# Substitutions in a nanobody designed against a lactose phosphotransferase system repressor

The target was the lactose phosphotransferase system repressor from Pseudoclavibacter.

Target sequence: MYATERHALILERIAQHGKVAVRELAGDLDVTPETIRRDLDQLELESLVRRVHGGAVGNALGSLAETAVAERQPLNHDAKVRIGETAEGLIPRGFTGSILIDAGTTTAEIAAALVRRPSDELARLQVISNSLPILALLAAHSELTTIAIGGRVRGLTSAAVGPSALAQLAALRPDLAFIGTNGISAEFGLSTPDPDEAAVKSAMCRGARRVVVAVDASKFDQDALTHIAPLSSVDALVTDQPPRAALADALTENDVEAVLA

Starting nanobody, numbered sequentially: QVQLQESGGGLVQPGGSLRLSCAASGFTFSLYYMRWYRQAPGEEREFVAFIRFTGVKTNYADSVKGRFTISRDNGKNTLYLQMNSLKPEDTAVYFCVAEGLLREESWGQGTQVTVSS

Structure prediction before any mutation:
Amino acid sequence: MYATERHALILERIAQHGKVAVRELAGDLDVTPETIRRDLDQLELESLVRRVHGGAVGNALGSLAETAVAERQPLNHDAKVRIGETAEGLIPRGFTGSILIDAGTTTAEIAAALVRRPSDELARLQVISNSLPILALLAAHSELTTIAIGGRVRGLTSAAVGPSALAQLAALRPDLAFIGTNGISAEFGLSTPDPDEAAVKSAMCRGARRVVVAVDASKFDQDALTHIAPLSSVDALVTDQPPRAALADALTENDVEAVLA
Amino acid sequence: QVQLQESGGGLVQPGGSLRLSCAASGFTFSLYYMRWYRQAPGEEREFVAFIRFTGVKTNYADSVKGRFTISRDNGKNTLYLQMNSLKPEDTAVYFCVAEGLLREESWGQGTQVTVSS
Repeated sequence: MYATERHALILERIAQHGKVAVRELAGDLDVTPETIRRDLDQLELESLVRRVHGGAVGNALGSLAETAVAERQPLNHDAKVRIGETAEGLIPRGFTGSILIDAGTTTAEIAAALVRRPSDELARLQVISNSLPILALLAAHSELTTIAIGGRVRGLTSAAVGPSALAQLAALRPDLAFIGTNGISAEFGLSTPDPDEAAVKSAMCRGARRVVVAVDASKFDQDALTHIAPLSSVDALVTDQPPRAALADALTENDVEAVLA
Repeated sequence: QVQLQESGGGLVQPGGSLRLSCAASGFTFSLYYMRWYRQAPGEEREFVAFIRFTGVKTNYADSVKGRFTISRDNGKNTLYLQMNSLKPEDTAVYFCVAEGLLREESWGQGTQVTVSS
């Protein structure tokens, strides 16, 4: 039995029973426990299962699942750096104007790339964020004009949210916004677990003259609880892997260009 | 450096057709809004047609609706204008125009279209 056939059987078993055990799989598939452990390690590397003691379970997250910013920062780090550099590169050299950078670990890489620009370019920019980590990074560069969106700060994300943040955003029309999302899908569009974060992200999409979404492919075809915005609000998507199937079709239909990092 | 080169212009009789092309280089073509403008002698430049990134969203000047079709091929970095049912009033230099996400605008050199008996 080829490894690809064996992996399919393992995933089918997890779909039916929620979990698999190494010893049961080894017996059922007539292979060594070591072979099954290697298979499960490979499937976990591909994010198709989650390893547990003596086996694996399905890698499904509910619509309310949310990971702290500190825990998310190392995940897919190389992809986030490439996405950040590619998204930052959409800002022409010598541009004078306003850039809004949403909270998130991927959008933080945009800010990190931006502050590496020469001082005379930074002096041309007004950069707006509701993210404490991003604001701290930007404020360290005195040639930048940094605009802080304040409000109630969520400990999990270090993002300012709530009525005050919404009022501040409503008074602004940035030239370009870089938006992060926890899910992007063909039918539901952009989504995130927390309603207060969704409201802030939605206000950013409505206020900006151009909207660029920056996410890695792990966010494809995911619907979190709360809708942020339809795909028709988005001008471009910067990501590390090409969208496929229904998501690719929906992006084209909504005139959203996918830019590969 | 954005470079735009129009072609396909020429002399045509009223009621005839032409297809203009604009070859683009030096930038990520699929991230640019594309337009056709035209300018008749002694006149100001006039909007003709607009097409967004993927080609799904288009817009036309009233004077050309139903007769002209804008399209793009992002695989070939080329913008097109199919002009049908041409009239003497369509006589102009036609310009390919590219606009980036942050409104950086570049113009081609233009191609002459002459509609005459």

All structures and all effects of sequence changes were computed predictions rather than measurements.

Round 1. Ser30Thr produced essentially no change in predicted binding. Ser30, in the binder's CDR1, hydrogen-bonded to and lay against target Glu257. Threonine kept the hydroxyl group and both interactions, and its extra methyl group brought no apparent benefit. The starting design remained the template, the best design so far and the basis for further substitutions.

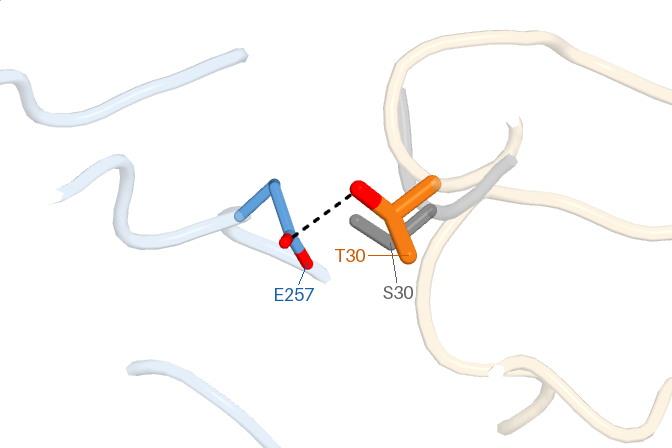
Ser30Thr beside target Glu257, with the old side chain in gray, the new one in orange and the target in blue. The close-ups each come from a single predicted structure, whose polar contacts are dashed; the text goes by what most predictions agree on, which may be fewer bonds.

Round 2. For Tyr33Lys+Arg52Gln, predicted affinity was lower than the template's. Binder Tyr33 (CDR1) had hydrogen-bonded to target Arg210 and Asp235, while binder Arg52 (CDR2) formed salt bridges with target Asp235 and Asp255. The variant could not be placed reliably. Glutamine cannot form salt bridges, and lysine would bring a positive charge near Arg210, so either could have contributed.

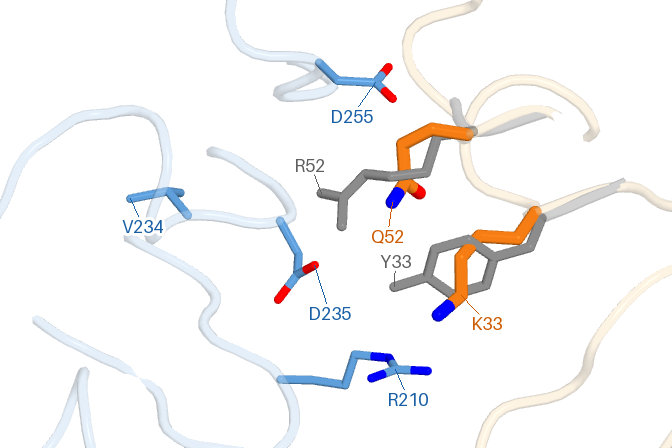
Tyr33Lys+Arg52Gln laid onto the template pose, with target Arg210, Asp235 and Asp255.

Round 3. Carrying Thr54Arg+Leu101Lys, the binder was predicted to be severely impaired in binding. Its CDR2 residue Thr54 had hydrogen-bonded to target Asp255 and the backbone of Thr252, and its CDR3 residue Leu101 had rested against target Leu90 and Arg210. No dependable binding mode emerged. Arginine may have been too long for the threonine's place, or lysine unsuited to a partly nonpolar, positively charged site.

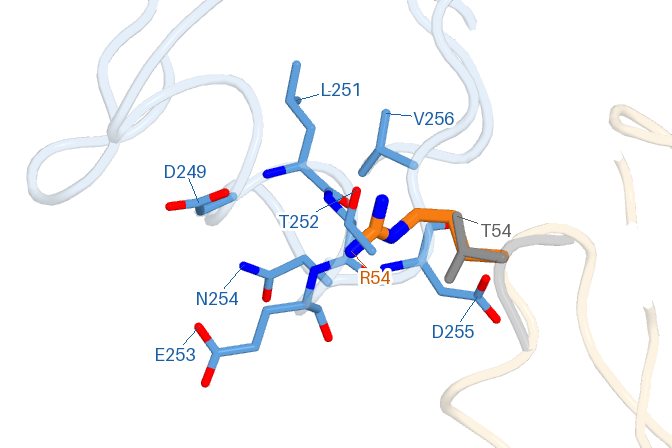
Thr54Arg laid onto the template pose, with target residues including Thr252 and Asp255.

Round 4. The predicted effect of Leu31Asp+Leu101Ile on binding was a large decrease. Leu31, in the binder's CDR1, had lain against Glu257 and Val259 on a target strand. Aspartate would trade this packing for a negative charge beside a glutamate, a plausible cause of the loss. However, the variant's pose was uncertain, and a contribution from the reshaped side chain at binder position 101 could not be excluded.

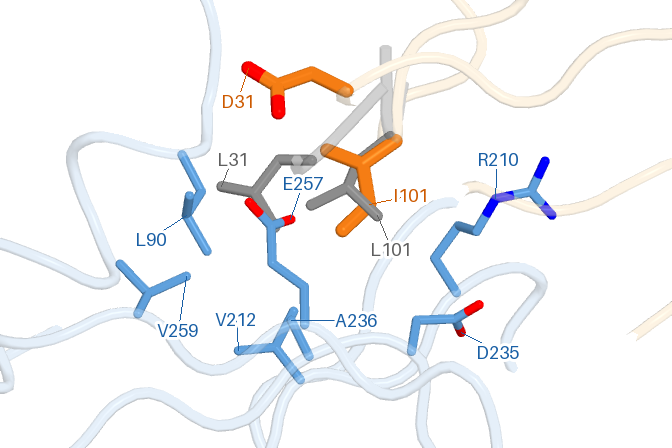
Leu31Asp+Leu101Ile with target residues including Leu90, Arg210, Glu257 and Val259.

Round 5. Variant Leu102Ile+Arg103Glu had a far lower predicted affinity than the template. In the binder's CDR3, Leu102 had nestled among target Ile91, Pro92, Phe95, Asp175 and Leu176, while Arg103 sat close to the like charges of target Arg209 and Arg210. Reversing that charge looked favorable on electrostatic grounds, yet no reliable complex was obtained. Isoleucine, which branches nearer the backbone, may have fitted the pocket poorly, but the two effects were not separated.

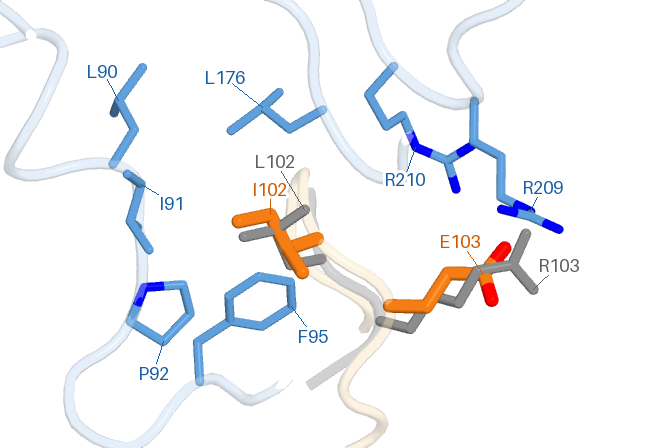
Leu102Ile+Arg103Glu with target residues including Pro92, Phe95, Arg209 and Arg210.

Round 6. With Tyr33Val, the binder was predicted to bind about as well as the template, which was retained. Valine made no consistent contact with the target, so the tyrosine's hydrogen bonds to target Arg210 and Asp235 disappeared. Binder Arg52 came near the like charge of Arg210 and no longer lay against target Asp255, and binder Phe53 lost its packing with target Glu257. These interactions apparently contributed little in this pose.

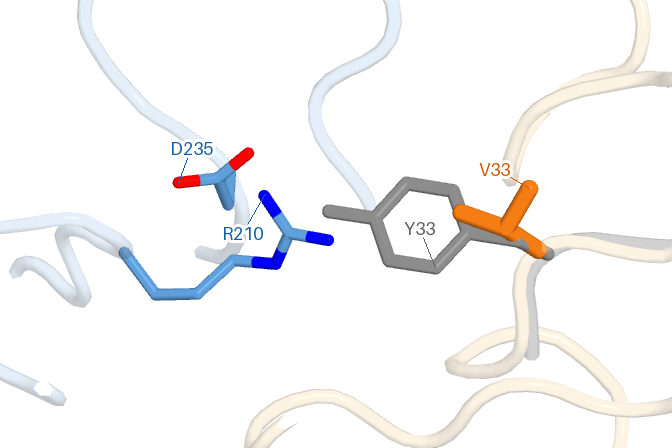
Tyr33Val with target Arg210 and Asp235.

Round 7. Leu102Asn decreased predicted binding, and the variant's position on the target was uncertain. Asparagine is close to leucine in size but ends in a polar amide. The result therefore suggested that the pocket lined by target Ile91, Pro92, Phe95 and Leu176 favored a nonpolar side chain from the binder.

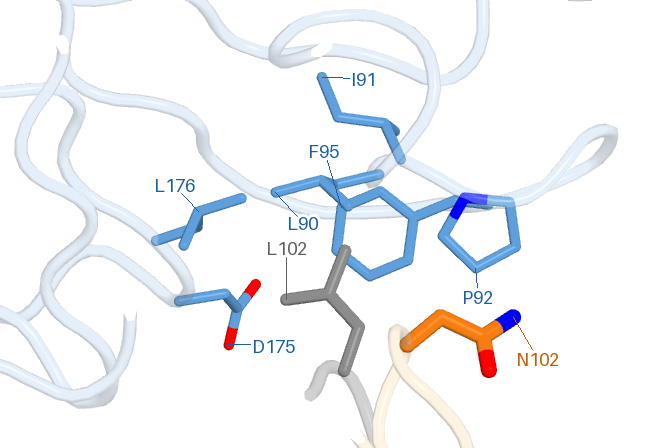
Leu102Asn laid onto the template pose, with target residues including Ile91, Pro92, Phe95 and Leu176.

Round 8. For Glu99Val+Leu101Ile, modelled affinity fell below the template's. Glu99, in the binder's CDR3, had formed a salt bridge with target Arg210, which valine cannot do. Binder Leu101 had contacted the same arginine through both packing and a backbone hydrogen bond. Losing the charge pair may have mattered, but with two substitutions and no trustworthy pose the cause remained open.

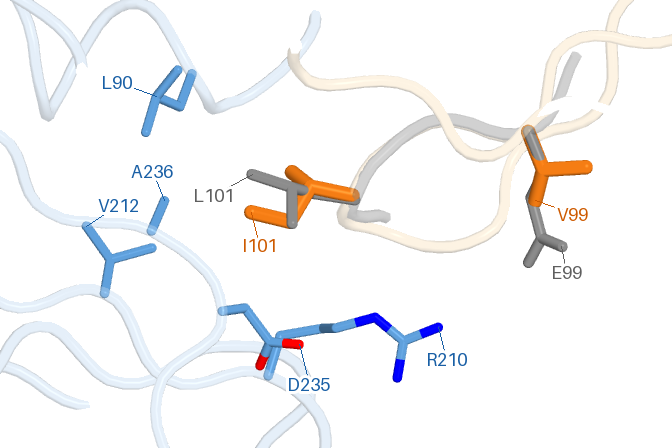
Glu99Val+Leu101Ile with target residues including Leu90, Arg210 and Asp235.

Round 9. Carrying Arg52Asn+Leu101Ile, the binder was improved in predicted binding and became the template. The pose shifted. In place of the arginine's salt bridges to target Asp235 and Asp255, binder Asn52 lay against target Glu257 and hydrogen-bonded to it, a suitable role for an amide. Binder Ile101 kept its contact with target Leu90 and its backbone hydrogen bond to Arg210, and its packing moved from Arg210 to Asp235. Binder Leu31 left Glu257 for Gly89 and Leu90 on a target helix. Binder Tyr33 lost its hydrogen bond to Arg210 and settled against Glu257, while binder Ser30 lost its bond to Glu257. Neither substitution was isolated, but Ile101 was evidently compatible with a gain, despite its presence in rounds 4 and 8.

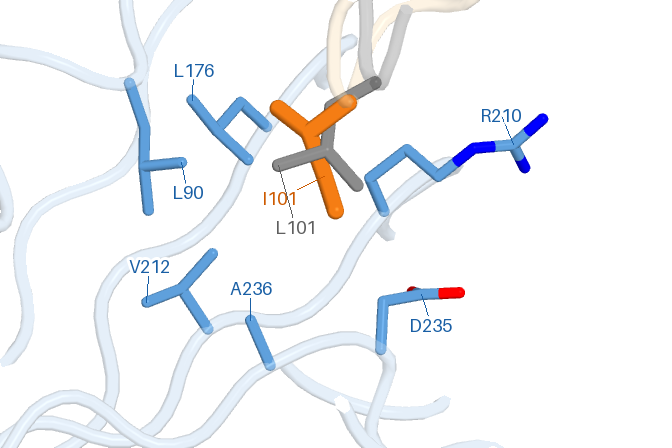
Leu101Ile with target residues including Leu90, Arg210 and Asp235.

Round 10. The computed change in binding for Asn52Arg+Phe53Leu was a large decrease, with no reliable pose. In the template, the binder's CDR2 held target Glu257 through both the Asn52 side chain and the Phe53 backbone, and the Phe53 ring covered target Leu90, Glu257 and Val259. Arginine could in principle pair with the glutamate, but may have been too long for the shifted arrangement. Leucine may also have covered the nonpolar surface less well.

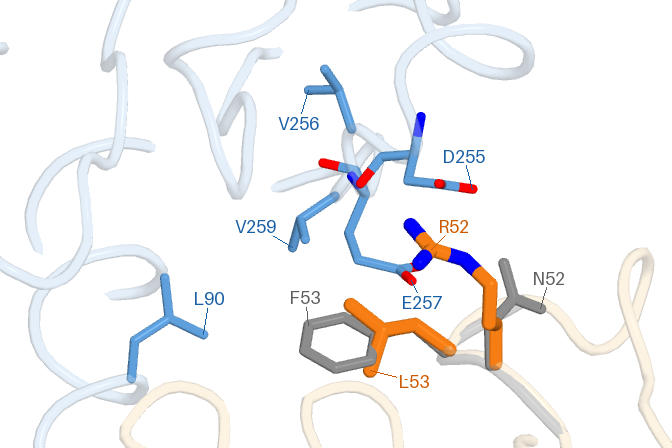
Asn52Arg+Phe53Leu laid onto the template pose, with target residues including Leu90, Glu257 and Val259.

Round 11. Variant Phe53Gly had a much lower predicted affinity than the template and could not be positioned with confidence. Glycine could still offer a backbone hydrogen bond to target Glu257, but had no side chain to cover target Leu90 and Val259. The loss of packing, perhaps together with a more flexible CDR2, was the likely cause.

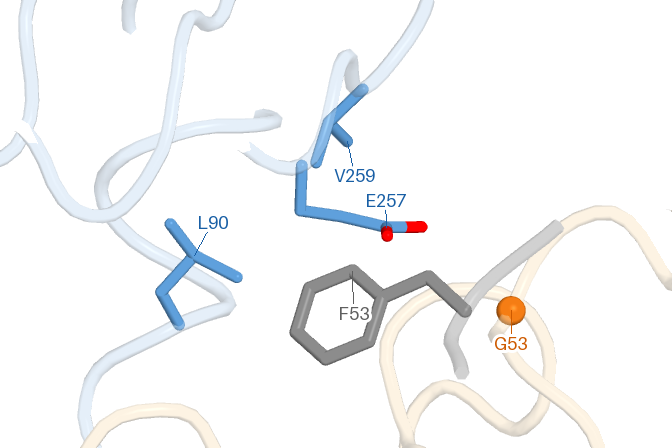
Phe53Gly with target Leu90, Glu257 and Val259.

Round 12. With Ser30Arg, the binder was predicted to bind better than the template, and replaced it. Since the shift in pose, binder Ser30 had made no stable contact. The much longer arginine hydrogen-bonded to target Thr86 and to the backbone of target Leu260. Its reach and its several hydrogen-bond donors probably allowed an idle position to extend the interface.

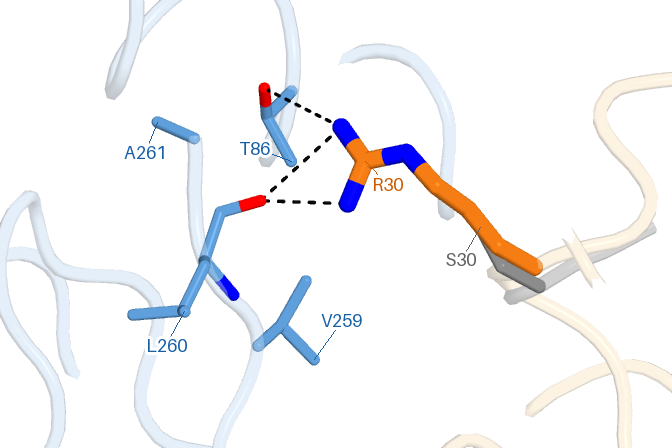
Ser30Arg with target Thr86, Val259, Leu260 and Ala261.

Round 13. Asn52Ile caused a large decrease in predicted binding. Binder Ile52 still lay against target Glu257, but the hydrogen bond was gone. This single substitution suggested that filling the space was not enough, and that the glutamate's carboxylate needed a polar partner at this position.

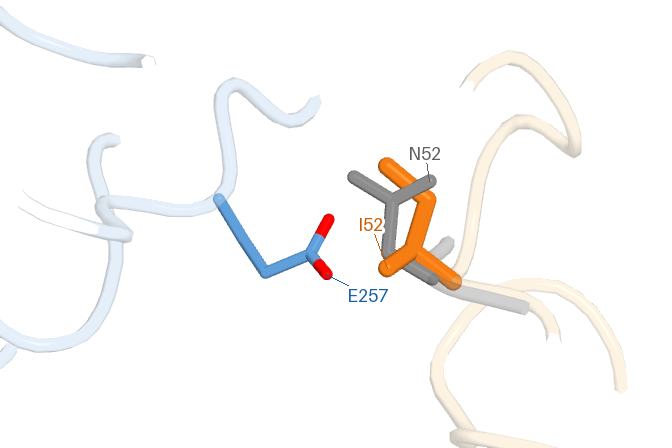
Asn52Ile beside target Glu257.

Round 14. For Leu102Lys, expected affinity was far below the template's, and no credible pose was found. Binder Leu102 had been in contact with target Pro92, Phe95, Asp175, Leu176 and Arg210. Although Asp175 offered a possible partner, lysine would put a positive charge among nonpolar groups and near an arginine. As in round 7, the pocket appeared to need a hydrophobic occupant.

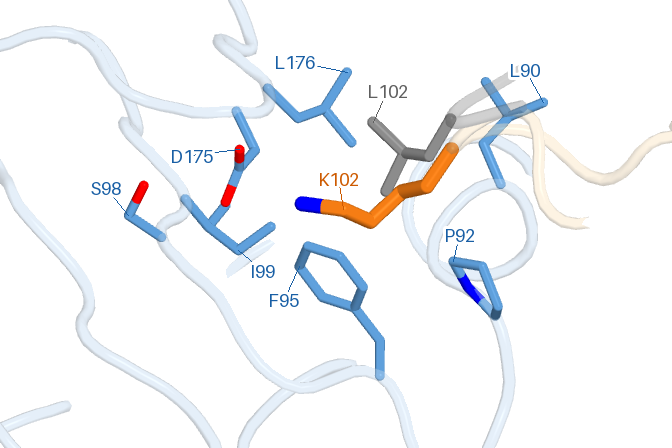
Leu102Lys laid onto the template pose, with target residues including Pro92, Phe95, Asp175 and Leu176.

Round 15. Carrying Thr54Ser, the binder was essentially unchanged in predicted binding, and the template was kept. In the shifted pose, binder Thr54 only grazed target Glu257 and Ala258, and serine likewise only brushed Glu257. Removing a methyl group at the edge of the interface apparently cost little.

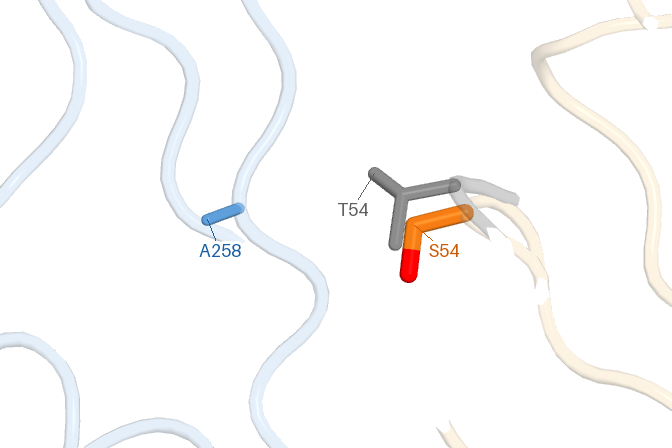
Thr54Ser beside target Ala258.

Round 16. The predicted effect of Leu31Val+Phe53Met was an increase in binding, and this variant became the template. Binder Val31 kept the contacts with target Gly89 and Leu90. Binder Met53 kept the backbone hydrogen bond to target Glu257 and the packing with Glu257 and Val259, but no longer reached Leu90. In CDR1, Thr28 gained contact with target Gly89, and Arg30 came to rest against target Thr86 and Val259. In CDR3, Ile101, Leu102 and Arg103 lost packing with target Asp235, Leu176 and Arg210, respectively. The slimmer nonpolar pair may have let CDR1 settle closer to the target helix, although neither substitution could be credited alone.

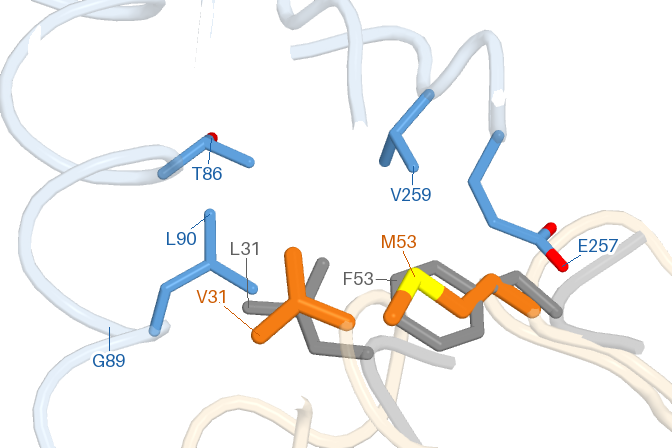
Leu31Val+Phe53Met with target Thr86, Gly89, Leu90, Glu257 and Val259.

Round 17. Variant Asn52Lys+Met53Gly had a far lower predicted affinity than the template and no dependable pose. It replaced both the binder amide that hydrogen-bonded to target Glu257 and the side chain that covered target Val259. Glycine at position 53 had been damaging by itself in round 11, so the result did not establish whether lysine could serve at position 52.

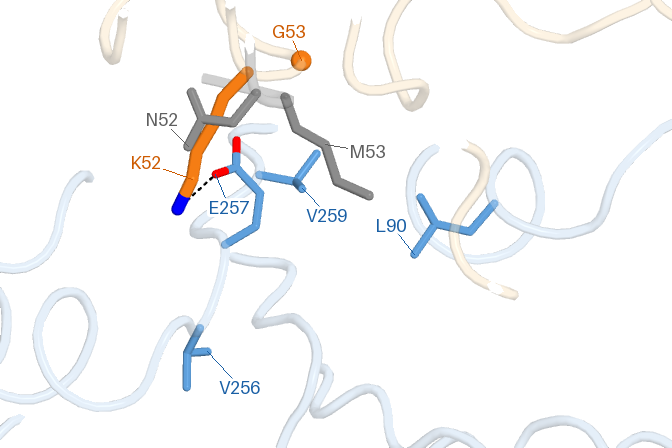
Asn52Lys+Met53Gly with target Leu90, Val256, Glu257 and Val259.

The best design was that of round 16, which carried Ser30Arg+Leu31Val+Arg52Asn+Phe53Met+Leu101Ile. Its interface was modelled with confidence, and its predicted binding was far better than that of the starting nanobody.

Final sequence: QVQLQESGGGLVQPGGSLRLSCAASGFTFRVYYMRWYRQAPGEEREFVAFINMTGVKTNYADSVKGRFTISRDNGKNTLYLQMNSLKPEDTAVYFCVAEGILREESWGQGTQVTVSS

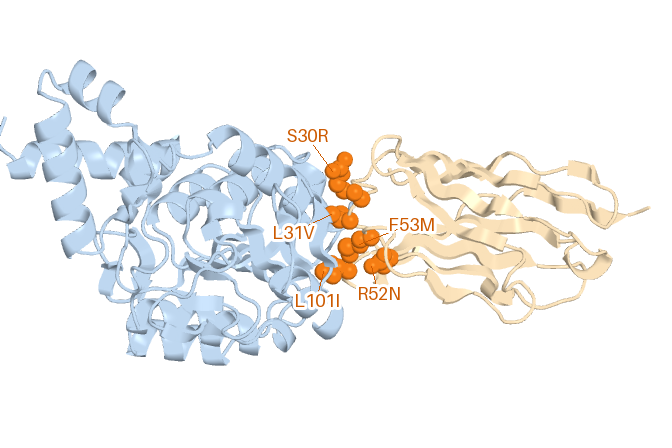
The final complex, with the target in pale blue, the binder in pale orange and the side chains that differ from the start as orange spheres.

Overall, the predictions favored a binder that supplied hydrogen bonds to target Glu257 and nonpolar cover for the surface around it. Glu257 was held by the binder's Asn52, Tyr33 and position 53 backbone. Position 52 favored a compact polar side chain, and position 53 a substantial nonpolar one, methionine or phenylalanine, against target Val259. Tyr33 was dispensable in the starting pose but was not retested after the shift.

In CDR1, the predictions favored a long hydrogen-bond donor at position 30, reaching target Thr86 and the Leu260 backbone, and a nonpolar residue at position 31 against target Gly89 and Leu90. In CDR3, they favored leucine at position 102, beside target Pro92 and Phe95, and an aliphatic residue at position 101, touching target Leu90 with its backbone bonded to Arg210. Binder position 54 accepted serine or threonine.

The clearest substitutions to avoid were isoleucine at binder position 52, glycine at 53, and asparagine or lysine at 102. Charged residues at 31 and 101 were also disfavored, though only tested alongside other substitutions. Salt bridges alone were a poor guide, since predicted binding improved when those of binder Arg52 gave way to the arrangement centered on target Glu257.